User: The target is bacterial L-ectoine synthase.

Target sequence: MIVRNLEECRKTDRLVKAENGNWDSTRLSLVDDGGNCSFHITRIFEGTETHIHYKHHFEAVYCIEGEGEVETLADGKIWPIKPGDIYILDQHDDHLLRAKKTLHLACVFTPGLSGKEVHREDGSYAPAE

Starting minibinder: NHMSPRRRQQRRFFLRMIRRGTRIIRREWGAAPARRFNRAMRQVLRQRFGPGPDDADADDDDV

The predicted pose of the binder on its target:
């Protein structure tokens, strides 16, 4: 059994911050915990727009708190995001994520993240080695 | 449904992750957001892996 606390993890290298300051992500479970999934609590800071394209992972994103929108770049569609909404990137969707109020997101990846990935300029994470 | 042993194991890991995430959200945001998260993610589990054992299993009943 593995138990981790969000606030404690935020005091460690499990807290990853974007270079541009748009978001941070706290890695509460990674593939080295014995699964092919990872779980993160991510904050998307108010007033930001972030380009995201997870080319190598299925991701489900649940909005816990905040307000924003997702725009899919393939067709230009925009979906409002509020607490209780989930969006699913089942086609490796290239998208923009906008926060009107800081978003607190629960993010599940499969295949999971190792925590050693480098976030590329195109919004992707390189696969773990 | 003829899910491979590897895919069954992946499903179990995903379900364990949902339960773990539910406990974290309950602690930080309370029971109602945690129940909504759990319900939403179990829908994702069924969409990605299909129905399976313990789909009716309640999460840990912590408030």

Model: All structures and binding outcomes discussed here come from computation, and none has been measured.

User: With the starting binder as the template, what does R36W do?

Model: It underperforms in silico. Binder Arg36, in helix 2, only grazes the target's Tyr62, and the tryptophan variant has no reliable predicted placement. So light a contact does not explain the loss.

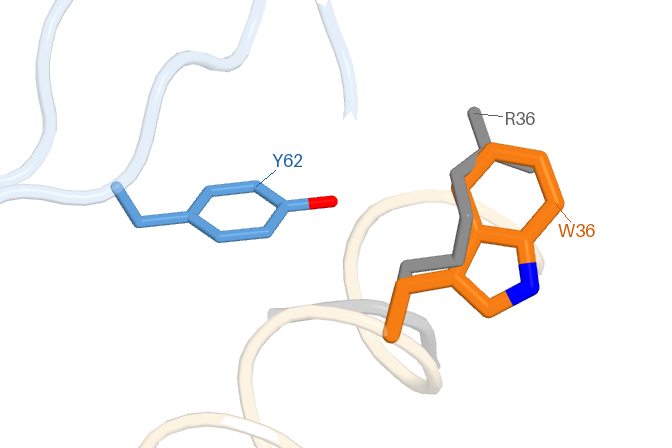
R36W beside target Tyr62, with the old side chain gray, the new one orange and target residues blue. Each close-up shows one of several predicted models, with close polar atoms joined by dashes; a bond that most other predictions lack is treated as absent in the text.

User: What about M41Y?

Model: The modelled interface deteriorates sharply. Met41 in binder helix 2 rests against target Ala60 and Val108. The variant's pose is uncertain, but a rigid, polar-tipped ring may not fit where flexible methionine does.

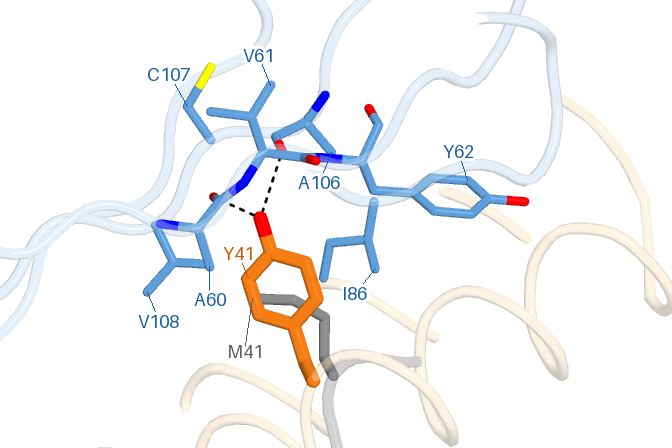
M41Y with nearby target residues, including Ala60, Tyr62, Ile86 and Val108.

User: And R48Q?

Model: It comes out behind in the prediction. Binder Arg48, further along helix 2, lies against target Phe58 and Thr110. Shorter, neutral glutamine may cover that surface less well, though there is no dependable pose to confirm this.

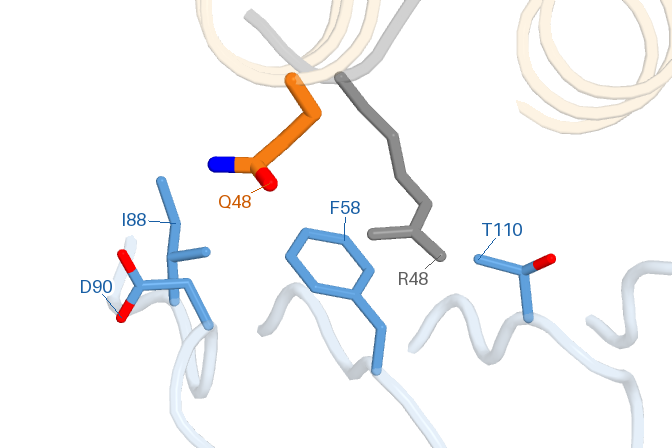
R48Q with target Phe58, Ile88, Asp90 and Thr110.

User: How does V44I fare?

Model: This variant underperforms in silico. Val44 in binder helix 2 sits among target Phe58, Ala60 and Ile88. Isoleucine's contacts are unresolved, but its extra carbon may crowd a snug hydrophobic site.

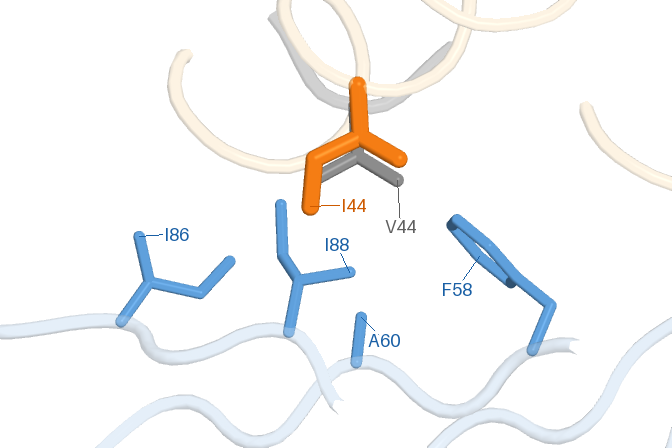
V44I with target Phe58, Ala60, Ile86 and Ile88.

User: What happens with F14L, in helix 1?

Model: The modelled interface deteriorates. Binder Phe14 covers target Cys37, Val108 and Thr110, whereas the leucine variant cannot be placed with confidence. The patch may need the breadth of an aromatic ring.

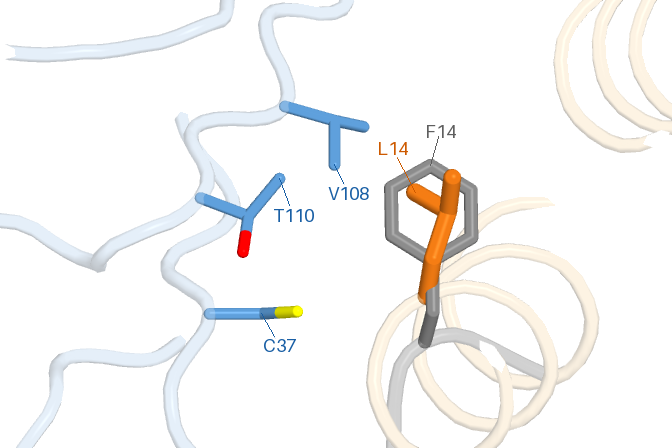
F14L with target Cys37, Val108 and Thr110.

User: And F37S?

Model: It comes out far behind in the prediction, without a trustworthy pose. Phe37 in binder helix 2 nestles against target Phe39, Tyr62 and Ala106. Small, polar serine probably leaves that largely aromatic patch unfilled.

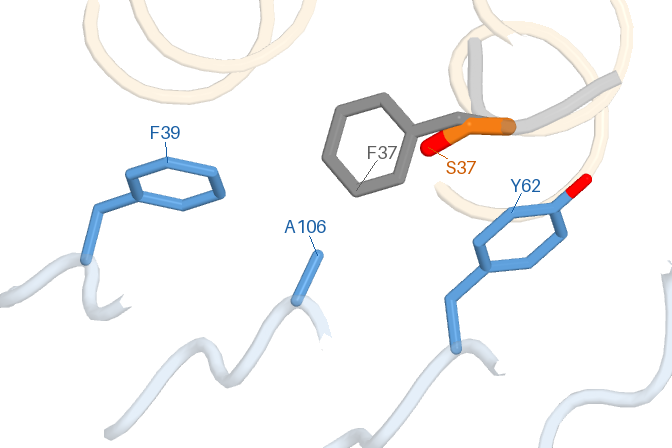
F37S laid onto the template's pose, with target Phe39, Tyr62 and Ala106.

User: What does V44L do?

Model: It underperforms in silico. No reliable arrangement replaces binder Val44's contacts with target Phe58, Ala60 and Ile88. Both leucine and isoleucine lose despite being hydrophobic, which suggests limited room here.

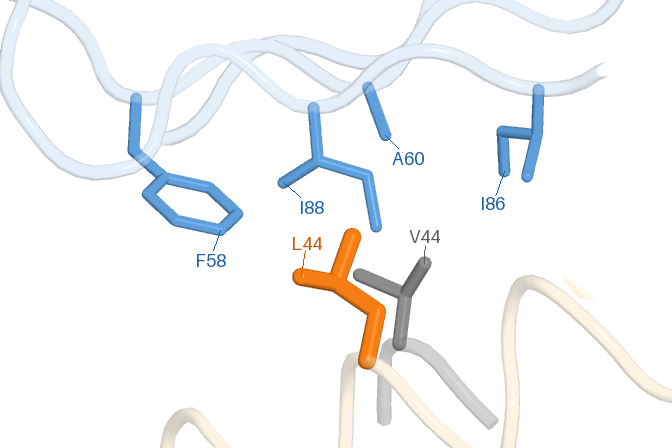
V44L with target Phe58, Ala60, Ile86 and Ile88.

User: How about E28L?

Model: The modelled interface deteriorates greatly. Glu28 in binder helix 1 leans on target Leu6, so leucine might seem a natural partner, yet the variant's placement is uncertain. That contact does not explain the loss; the position may prefer a polar tip.

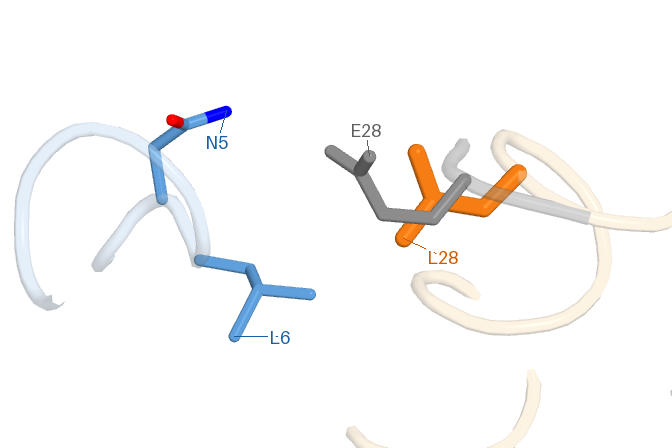
E28L with target Asn5 and Leu6.

User: And F13N?

Model: It outperforms the template in silico and is carried forward. At this helix 1 position, both phenylalanine and asparagine touch Gly35 in a target loop. Glycine leaves its backbone accessible, which may suit a small amide better than a large hydrophobic ring.

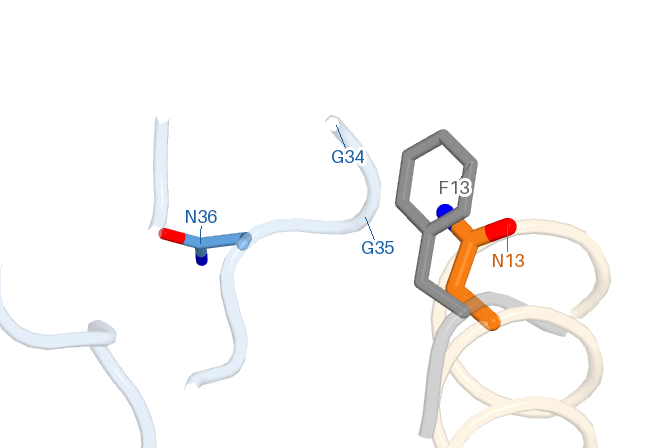
F13N with target Gly34, Gly35 and Asn36.

User: What does G21W do?

Model: It comes out far behind the new template in the prediction. Gly21 in binder helix 1 just brushes target Phe39. The variant has no dependable pose, but the helix plausibly passes too close to the target to admit tryptophan.

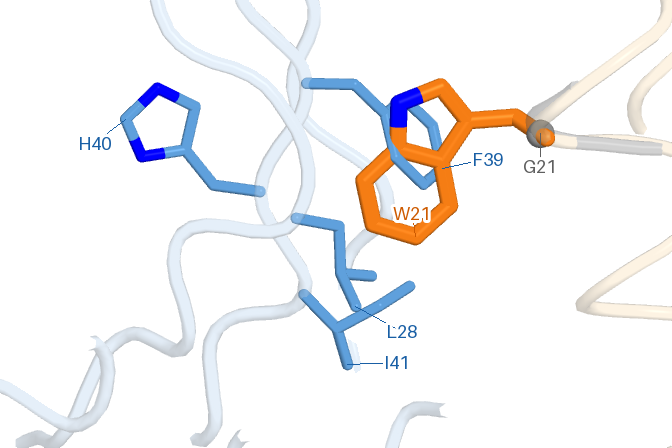
G21W laid onto the template's pose, with target Leu28, Phe39, His40 and Ile41.

User: How does P33I fare?

Model: The modelled interface improves, and the mutation joins F13N in the template. Pro33 in binder helix 2 skims target Tyr62; isoleucine lightly touches both Tyr62 and Ile64. Elsewhere, binder Arg20 gains a hydrogen bond to target Ser29, and binder Trp29 settles against target Glu65. With such faint direct contacts, the benefit may come from a small adjustment of the helices once proline is gone.

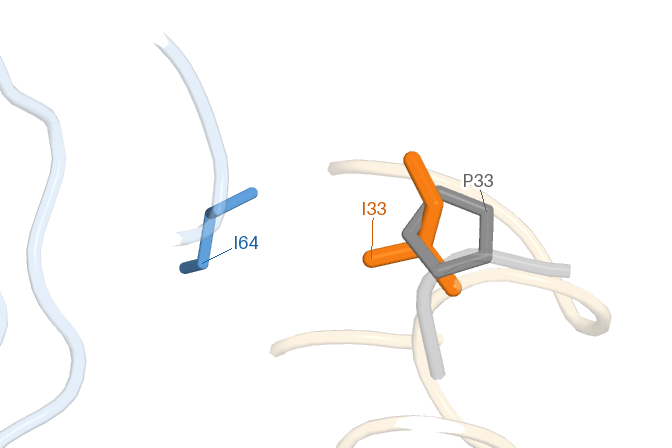
P33I with target Ile64.

User: What about E28K?

Model: It comes out about level in the prediction, so the template keeps glutamate. Binder Glu28 touches target Leu6 but sits near the similarly charged Glu7. Lysine forms a salt bridge with Glu7, yet loses the Leu6 contact and approaches the target's positive Arg10. These effects may cancel.

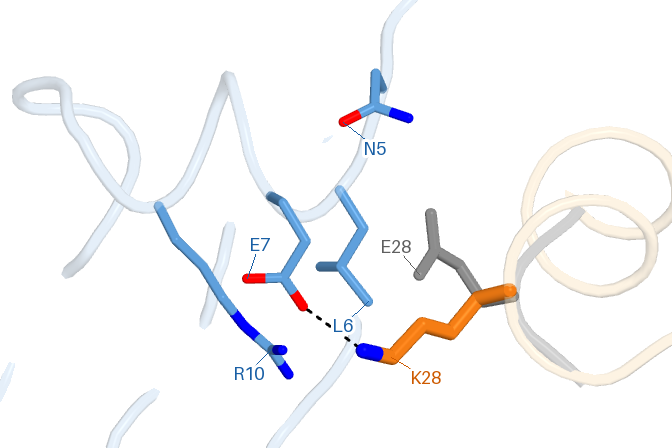
E28K with target Asn5, Leu6, Glu7 and Arg10.

User: And R48N?

Model: It underperforms badly in silico. Binder Arg48 rests on target Phe58 in this template, and so does asparagine, so the contacts alone do not explain the drop. Taken with the glutamine variant, it suggests that arginine's length or charge matters.

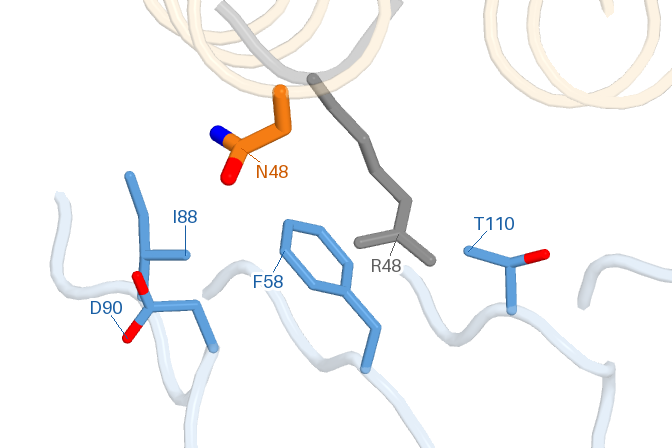
R48N with target Phe58, Ile88, Asp90 and Thr110.

User: What happens with R20F?

Model: This variant comes out ahead in the prediction and becomes the template. Arg20 in binder helix 1 offers a hydrogen bond to target Ser29. Phenylalanine gives that up and lies against target Ile2, Leu28, Ser29 and Phe39. Burying this mostly hydrophobic surface probably outweighs the lost bond.

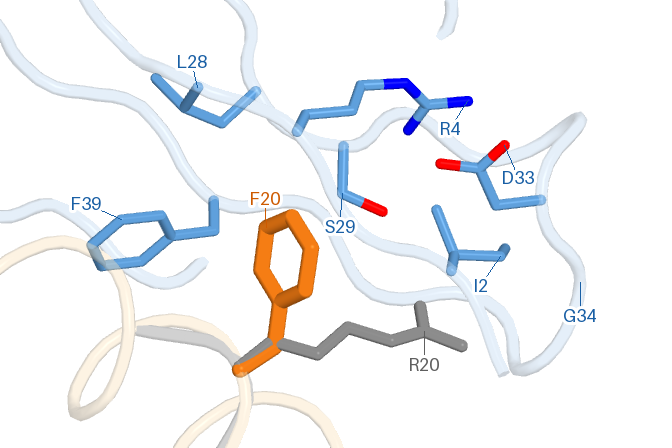
R20F with nearby target residues, including Ile2, Leu28, Ser29 and Phe39.

User: How about I24V?

Model: The modelled interface holds roughly steady, and the template retains isoleucine. Either side chain at this helix 1 position reaches target Leu28 and Phe39, so the extra carbon seems dispensable. Binder Glu28 also gains a hydrogen bond to target Asn5, with no evident net benefit.

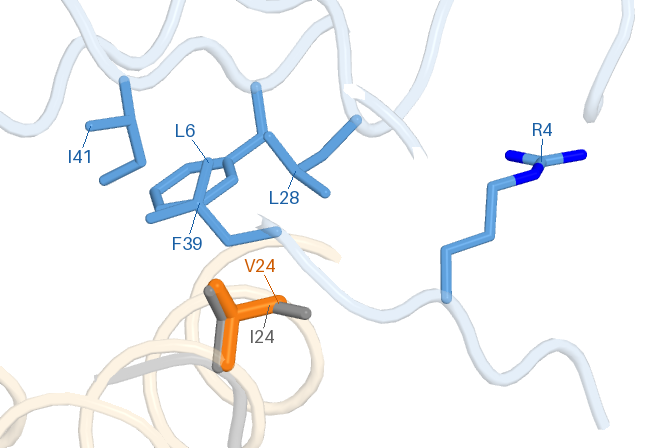
I24V with target Arg4, Leu6, Leu28, Phe39 and Ile41.

User: What does E28K do now that the template carries R20F?

Model: It roughly ties in silico and is not adopted. This time lysine keeps glutamate's contact with target Leu6 while forming the salt bridge to target Glu7. It still sits near target Arg10, so it probably trades one repulsion for another.

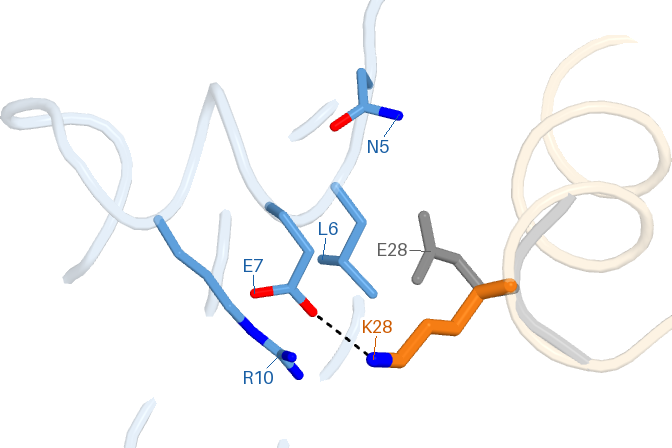
E28K in the template carrying R20F, with target Asn5, Leu6, Glu7 and Arg10.

User: Which design is best overall?

Model: The one combining F13N, P33I and R20F, which comes out far ahead of the start in the prediction and has a confidently modelled interface.

Its sequence: NHMSPRRRQQRRNFLRMIRFGTRIIRREWGAAIARRFNRAMRQVLRQRFGPGPDDADADDDDV

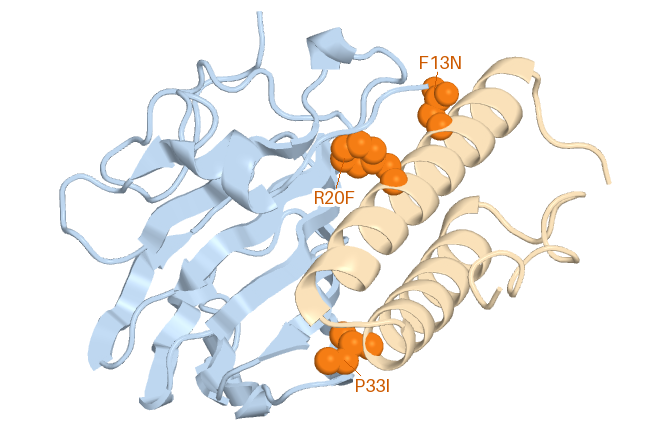
The whole final complex, with the target pale blue, the binder pale orange and side chains that differ from the start as orange spheres.

User: What does this target want from a binder?

Model: The predictions favor hydrophobic coverage of the target's strands by both binder helices. In helix 1, they favor aromatic rings at binder Phe14, over target Cys37, Phe58, Val108 and Thr110, and at binder Phe20, over target Ile2, Leu28 and Phe39. Binder position 24 accepts isoleucine or valine. Binder Met17, Ile25 and Trp29 also make contact, the tryptophan hydrogen bonding to target Glu65, though no variant tests them.

In helix 2, they favor aromatic Phe37 against target Phe39 and Tyr62, flexible Met41 against target Ala60 and Val108, and compact Val44 and long, charged Arg48 against target Phe58. Binder Ala40, also untested, meets target Tyr62 and Ile86, and isoleucine is preferred to proline at binder position 33.

Polar side chains have a place too. Binder Asn13 hydrogen bonds to the backbone of target Gly35 in the final model, and binder position 28 takes glutamate or lysine about equally well.

On the binder, the predictions argue against tryptophan at 21 or 36, added bulk at 41 or 44, smaller nonaromatic residues at 14 or 37, leucine at 28, and shorter neutral amides at 48.